# Tuning a minibinder for an HxlR-type protein

The target is an HTH hxlR-type domain-containing protein from unclassified Candidatus Micrarchaeota.

Target sequence: MLGNNKWRLLQEISRLYVPDILEALQNKPMRFTDLKKICKSQKTLTQRLHSLEDCGMVTTEVHKEKKQKVTVLYTLTQKGKSAIEIAQNVTKLS

Starting minibinder: QLEEMIKSMSFKQLKAMAEMLAEDAIELFEELDEEEEVSPSAKEFRQAFIKLLANLKSSKSARLFKKILKFLKEDAEEAKKKKKKQ

In silico complex, binder last:
Amino acid sequence: MLGNNKWRLLQEISRLYVPDILEALQNKPMRFTDLKKICKSQKTLTQRLHSLEDCGMVTTEVHKEKKQKVTVLYTLTQKGKSAIEIAQNVTKLS
Amino acid sequence: QLEEMIKSMSFKQLKAMAEMLAEDAIELFEELDEEEEVSPSAKEFRQAFIKLLANLKSSKSARLFKKILKFLKEDAEEAKKKKKKQ
Repeated sequence: MLGNNKWRLLQEISRLYVPDILEALQNKPMRFTDLKKICKSQKTLTQRLHSLEDCGMVTTEVHKEKKQKVTVLYTLTQKGKSAIEIAQNVTKLS
Repeated sequence: QLEEMIKSMSFKQLKAMAEMLAEDAIELFEELDEEEEVSPSAKEFRQAFIKLLANLKSSKSARLFKKILKFLKEDAEEAKKKKKKQ
């Protein structure tokens, strides 16, 4: 049994849809509804985003585009950018 | 320090650690969400990671493995600090 702390990021990167979500966010910040096109299950998407926020790979930004409209965007942190770059390098090297 | 220890590891030491980590990684991946529809990219990463550990032959693969070790260890230390804050 692995210690949860040691392998937390390996565990998270390996979860269903997580590499797809991180790749999408690597391109640009996205709304929840944008990410639903990648992960159709709202329950699963919510669980993945919460987990990614908890481990520090993803954060939210609040953008005020118009007087009454507030947009919440999910974005990669530096840890999140490092994580997906590492995962892509691992896949590419194989 | 942790970064210096990883940086100074010999190739034989890295292979030994990769073998130990491979067993842990297989067990970890078996515990993940196998009941849901399989995500191709997640399965691809899992297989590529195990293959990297099993075929640690080049300086390029060794550098990547060192980067992964540092990344995982740094996060584990951050998580421990958060718990100790009470």

Every structure here, and every gain, loss or tie in binding, is computed rather than measured.

## Mutant 1

Problem: The binder's helix 3 glutamate 44 rests against target Thr91. Would changing it to arginine make predicted binding better or worse?

Solution: Worse. Arg44 finds no lasting contact with the target, and losing Thr91 may be the cost.

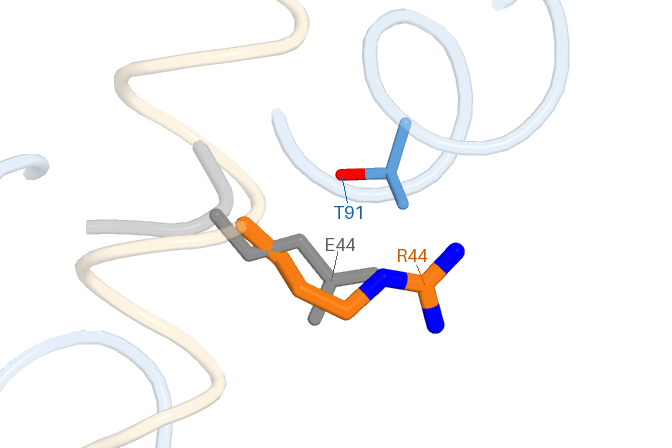
Glutamate 44 to arginine by target Thr91, with the old side chain gray, the new one orange and target residues blue. Each close-up shows one of several predicted models, with close polar atoms joined by dashes; the description keeps to bonds found in a majority of the models.

## Mutant 2

Problem: Leucine 28 (helix 2) touches target Leu2, Leu10 and Gln11, while serine 41 (helix 3) touches target Pro19 and hydrogen-bonds to Asp20. Does changing leucine 28 to isoleucine and serine 41 to arginine tighten the predicted grip?

Solution: Seemingly yes, and this becomes the best design so far. Ile28 meets target Trp7 and Gln11. Arg41 lies along target Pro19 and Asp20 and forms a salt bridge with Glu23. A long, positive side chain plausibly suits this acidic patch, though either mutation could be responsible.

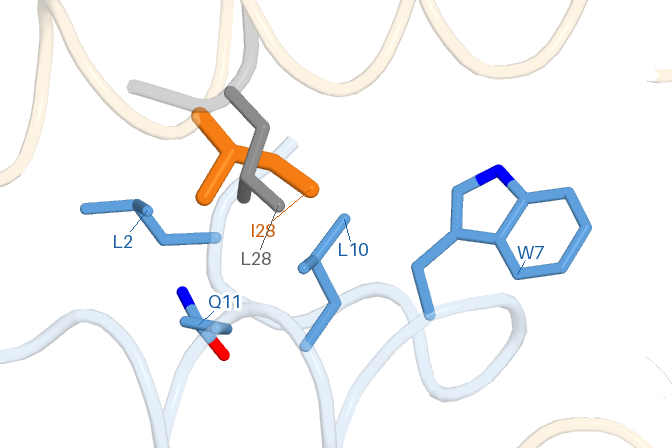
Leucine 28 to isoleucine among target Leu2, Trp7, Leu10 and Gln11.

## Mutant 3

Problem: The binder's loop residues glutamate 37 and valine 38 graze target Leu16 and Tyr17, respectively. Alanine 79 (helix 4) has no steady partner. Is changing glutamate 37 to glycine, valine 38 to threonine and alanine 79 to glutamine bad news?

Solution: No, predicted binding rises, and all three carry forward. Gln79 reaches target Arg8, while Gly37 and Thr38 only brush Leu16. Binder Ser39 loses its hold, but Glu36 gains a salt bridge to target Arg15 and a hydrogen bond to the Leu16 backbone. The loop may have settled more favorably.

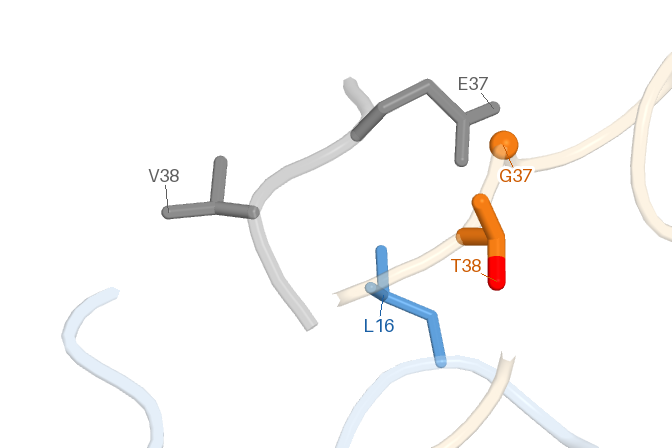
Glutamate 37 to glycine and valine 38 to threonine near target Leu16, with the old binder overlaid on the new pose.

## Mutant 4

Problem: In binder helix 4, isoleucine 68 sits against target Ile86, and alanine 76 skims Lys6. Does changing isoleucine 68 to lysine and alanine 76 to leucine do anything?

Solution: Yes, it greatly weakens predicted binding, leaving no reliable docked structure. A charge beside greasy Ile86 is a plausible cause, but Leu76 may contribute.

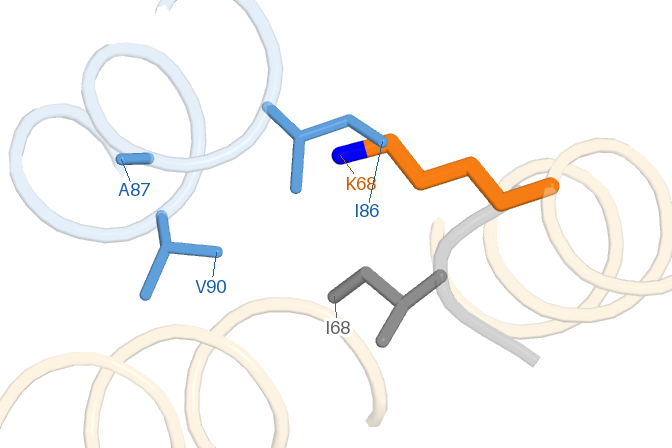
Isoleucine 68 to lysine near target Ile86, Ala87 and Val90, overlaid on the earlier pose.

## Mutant 5

Problem: Aspartate 24 (helix 2) hydrogen-bonds to target Trp7. Phenylalanine 71 (helix 4) touches target Leu9, Lys79, Ser82, Ala83 and Ile86. Is binding diminished by changing aspartate 24 to asparagine and phenylalanine 71 to isoleucine?

Solution: No, it is predicted to stay similar, and the mutant is set aside. Asn24 keeps the hydrogen bond, and Ile71 loses only target Lys79. Neither the charge nor the ring appears essential.

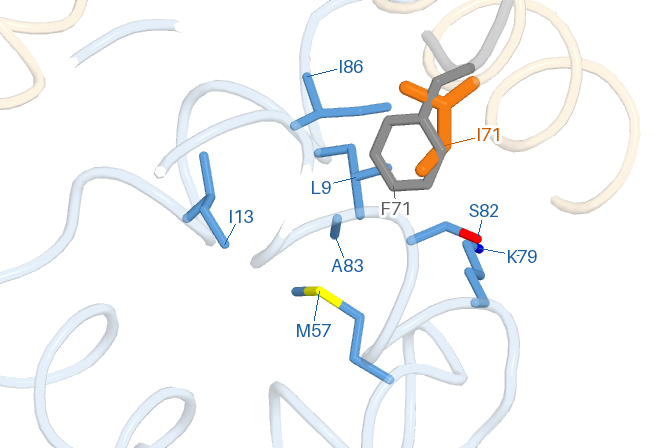
Phenylalanine 71 to isoleucine near target Leu9, Lys79, Ser82, Ala83 and Ile86.

## Mutant 6

Problem: Phenylalanine 29 (helix 2) touches target Leu10 and Ser14, loop serine 39 grazes Leu16, Tyr17 and Asp20, and arginine 41 pairs with Glu23. Would changing phenylalanine 29 to leucine, serine 39 to aspartate and arginine 41 to histidine help or hurt?

Solution: Predicted binding is far worse. Leu29 loses target Ser14, and His41 trades the salt bridge for hydrogen bonds. Asp39 gains a backbone hydrogen bond to target Tyr17 but sits near Asp20, which probably repels it. Any of these could matter.

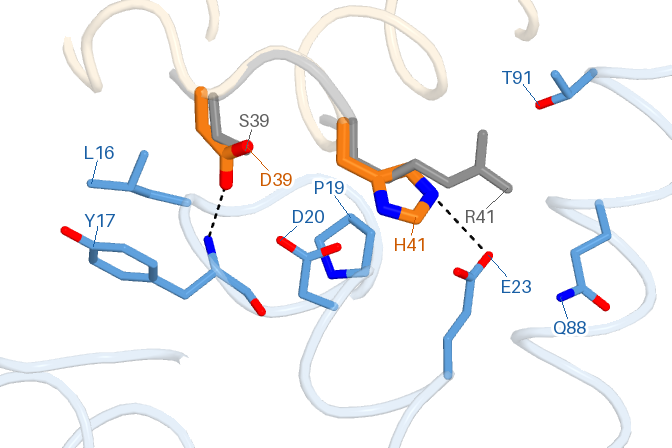
Arginine 41 to histidine and serine 39 to aspartate near target Tyr17, Asp20 and Glu23.

## Mutant 7

Problem: Aspartate 24 bonds to target Trp7, glutamate 44 touches Thr91, and lysine 84 (helix 4) has no steady partner. Does changing aspartate 24 to glutamate, glutamate 44 to lysine and lysine 84 to alanine give a tighter hold?

Solution: Seemingly not; the predicted grip stays similar, so nothing is kept. Glu24 and Lys44 preserve the old contacts, and Ala84 stays clear. Positive charge alone therefore seems unlikely to explain the earlier Arg44 result.

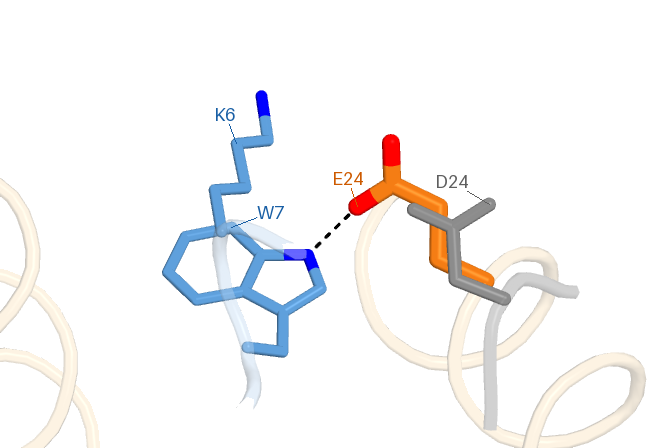
Aspartate 24 to glutamate beside target Lys6 and Trp7.

## Mutant 8

Problem: Serine 39 brushes target Leu16, Tyr17 and Asp20, and glutamate 44 leans on Thr91. Is changing serine 39 to valine and glutamate 44 to histidine bad news?

Solution: Yes, predicted binding suffers badly, with no dependable placement of the binder. Branched valine may strain the loop, but the modest original contacts don't explain so large a drop.

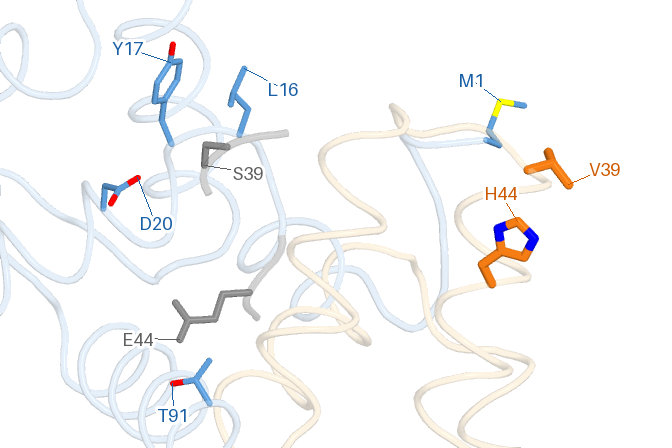
Serine 39 to valine and glutamate 44 to histidine near target Leu16, Tyr17, Asp20 and Thr91, overlaid on the earlier pose.

## Mutant 9

Problem: Phenylalanine 45 (helix 3) nestles among target Leu10, Ile13, Ser14, Ala87, Val90 and Thr91. In helix 4, aspartate 75 forms salt bridges with target Arg8 and Lys79, and glutamate 78 with Lys79. Does changing phenylalanine 45 to tyrosine, aspartate 75 to phenylalanine and glutamate 78 to arginine matter?

Solution: Yes, predicted binding weakens sharply, and no convincing complex emerges. Likely liabilities are a hydroxyl in a largely nonpolar pocket and the removal of acids facing a basic patch.

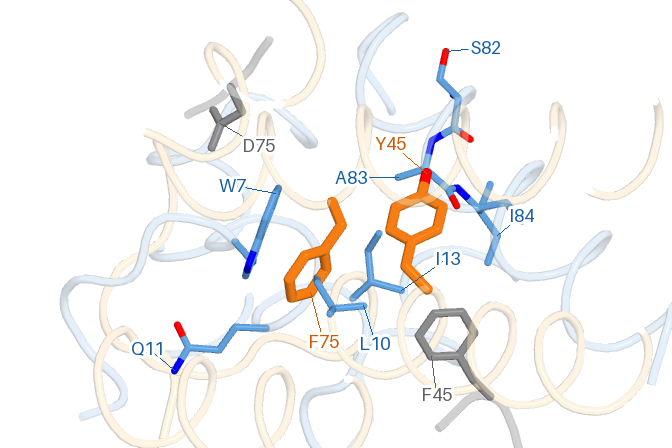
Phenylalanine 45 to tyrosine and aspartate 75 to phenylalanine, with target Trp7, Leu10, Ile13 and Ala83, overlaid on the earlier pose.

## Mutant 10

Problem: Alanine 42 (helix 3) touches target Pro19. Is binding diminished by changing it to valine?

Solution: No, predicted binding is enhanced, making this the best design so far. Val42 keeps target Pro19 and adds Leu16. Its extra methyl groups probably fill a small hydrophobic gap.

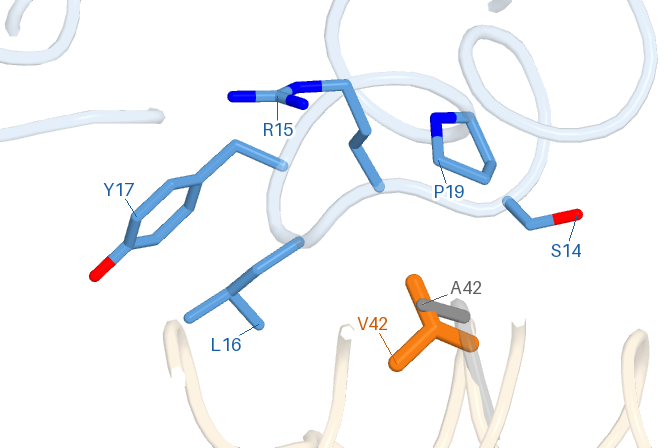
Alanine 42 to valine near target Leu16 and Pro19.

## Mutant 11

Problem: Serine 39 now only skims target Leu16, and isoleucine 68 touches Ile86. Would changing serine 39 to valine and isoleucine 68 to phenylalanine be better or worse?

Solution: Far worse, by prediction. Val39 presses on target Leu16, and Phe68 adds Leu10, which binder Leu72 loses. The ring may crowd its neighbor, although Val39 also appeared in an earlier steep drop.

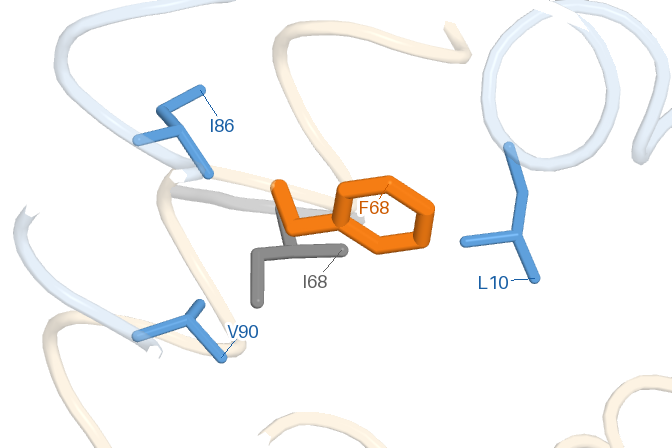
Isoleucine 68 to phenylalanine among target Leu10, Ile86 and Val90.

## Mutant 12

Problem: Glutamate 31 (helix 2) touches target Leu2, and phenylalanine 45 fills the pocket around Leu10, Ile13 and Val90. Does changing glutamate 31 to tryptophan and phenylalanine 45 to valine tighten the grip?

Solution: Seemingly not; the predicted grip loosens drastically, and the binder's position becomes uncertain. Valine probably underfills the pocket, though bulky Trp31 may share the blame.

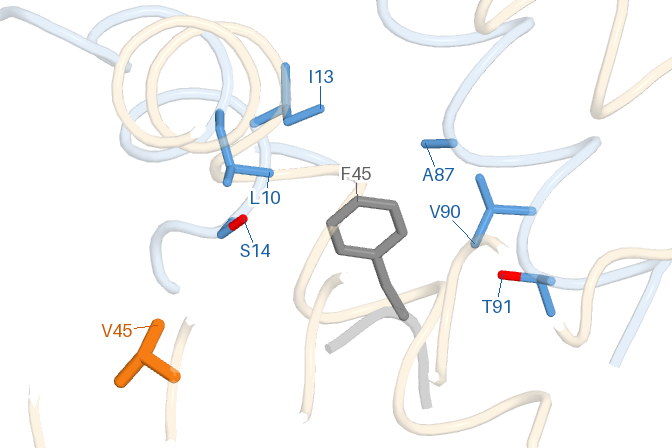
Phenylalanine 45 to valine among target Leu10, Ile13, Ala87 and Val90, overlaid on the earlier pose.

## Mutant 13

Problem: Leucine 21 (helix 2) touches target Trp7, and phenylalanine 49 (helix 3) covers Leu10 and Val90. Is changing leucine 21 to isoleucine and phenylalanine 49 to histidine bad news?

Solution: Yes, predicted binding suffers. Both keep their partners, and His49 adds target Ala87, but binder Phe45 slips off Leu10 and Val90. Polar histidine may unsettle this hydrophobic cluster, though Ile21 could also matter.

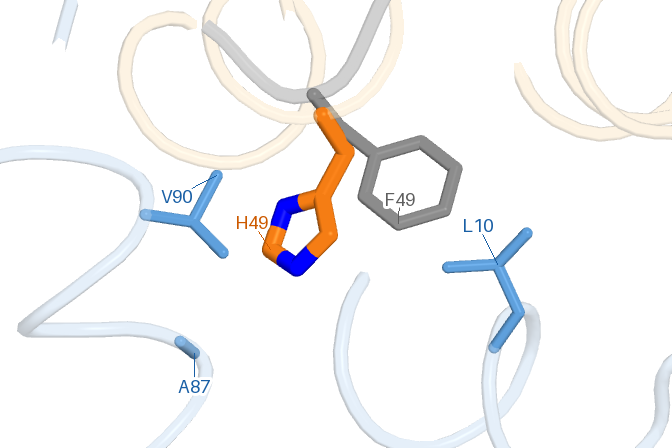
Phenylalanine 49 to histidine by target Leu10, Ala87 and Val90.

## Mutant 14

Problem: Glutamate 36 (helix 2) forms salt bridges with target Arg15 and Arg48 and hydrogen-bonds to the Leu16 backbone. Serine 61 (helix 4) grazes target Leu93. Does changing glutamate 36 to aspartate and serine 61 to alanine do anything?

Solution: Not really; it is predicted to be neutral and is not kept. Ala61 still grazes target Leu93. The shorter Asp36 loses Leu16 but retains the salt bridges, suggesting charge matters more than reach here.

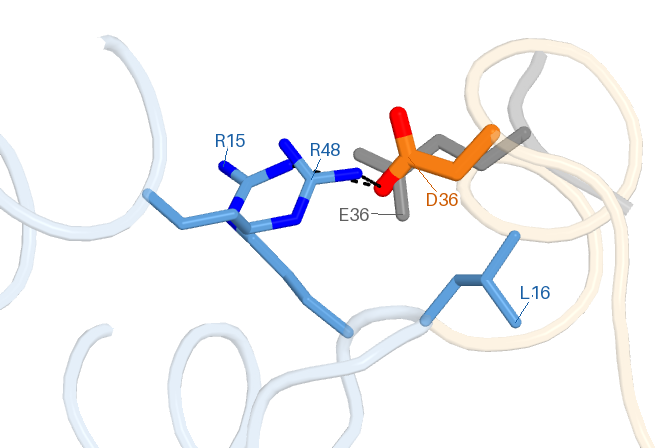
Glutamate 36 to aspartate near target Arg15, Leu16 and Arg48.

## Mutant 15

Problem: Leucine 21 lies against target Trp7. Is binding diminished by changing it to phenylalanine?

Solution: Yes, it is predicted to be diminished. Phe21 still touches target Trp7, so contacts don't explain the loss. With isoleucine also appearing in a weaker mutant, leucine's shape may simply fit best.

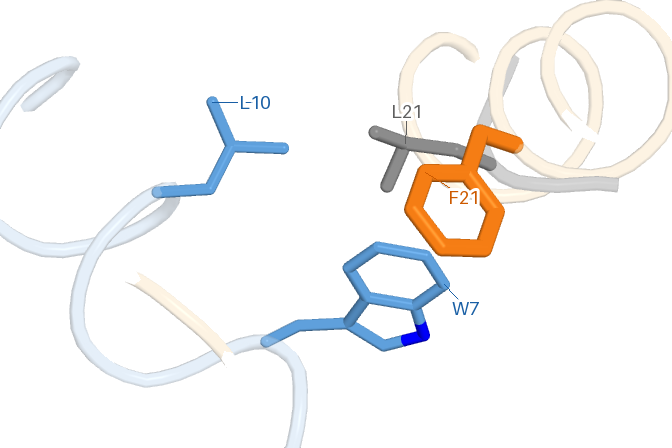
Leucine 21 to phenylalanine near target Trp7 and Leu10.

## Mutant 16

Problem: Isoleucine 28 touches target Trp7 and Gln11, and leucine 72 (helix 4) touches Trp7, Leu9 and Leu10. Would changing isoleucine 28 to valine and leucine 72 to tyrosine be better or worse?

Solution: Predicted binding is far worse. Val28 adds target Leu10. Tyr72 leaves target Trp7, touches Lys6 and Leu9, and hydrogen-bonds to the Leu10 backbone. Binder Asp24 loses its Trp7 bond and Phe45 loses Leu10, so the larger tyrosine may disrupt packing, though it is not tested alone.

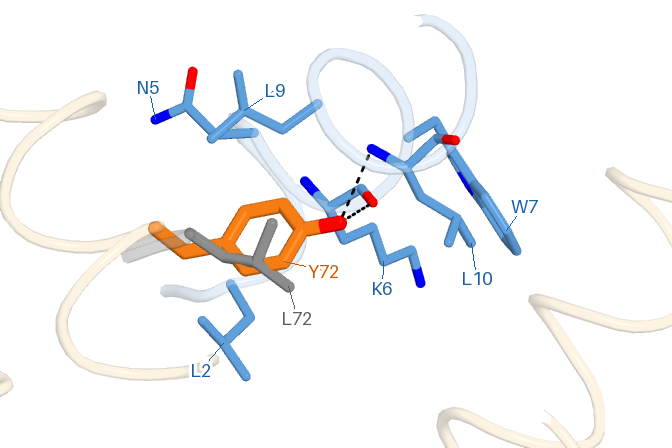
Leucine 72 to tyrosine near target Lys6, Trp7, Leu9 and Leu10.

## What this target wants

The best design overall is mutant 10, carrying Ile28, Gly37, Thr38, Arg41, Val42 and Gln79. It is predicted to bind far better than the start, with a confidently modelled interface.

Final sequence: QLEEMIKSMSFKQLKAMAEMLAEDAIEIFEELDEEEGTSPRVKEFRQAFIKLLANLKSSKSARLFKKILKFLKEDAEEQKKKKKKQ

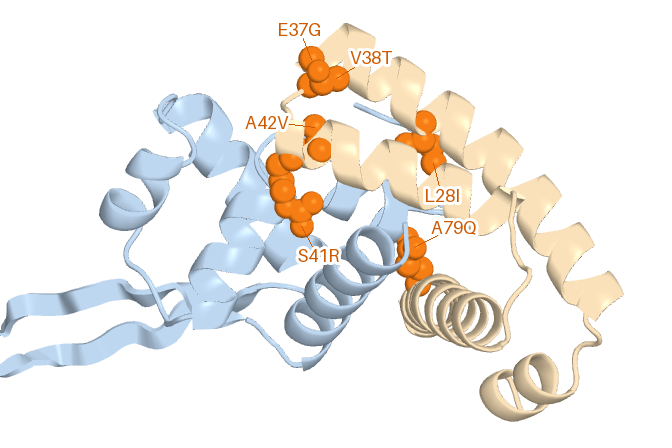
The final complex, with the target pale blue, the binder pale orange and side chains that differ from the start as orange spheres.

The predictions favor a closely fitted hydrophobic center. Binder Phe29, Phe45 and Phe49 gather around target Leu10, while Leu21, Ile28 and Leu72 surround Trp7. Binder Leu64, Ile68 and residue 71 (phenylalanine or isoleucine) cover the target helix bearing Ile86 and Val90, and Val42 fits between target Leu16 and Pro19.

Around the rim, they favor complementary charges: an acid at binder position 36 for target Arg15 and Arg48, Arg41 for Glu23, and acids at 75 and 78 for the Arg8 and Lys79 patch. Binder position 24 accepts aspartate, asparagine or glutamate as a hydrogen-bond partner for target Trp7.

The predictions argue against phenylalanine at binder position 21 and arginine at 44. Less certainly, because these mutations come in combinations, they discourage replacing Ser39 or Phe45, putting polar side chains at 49 or 68, and adding rings at 68 or 72.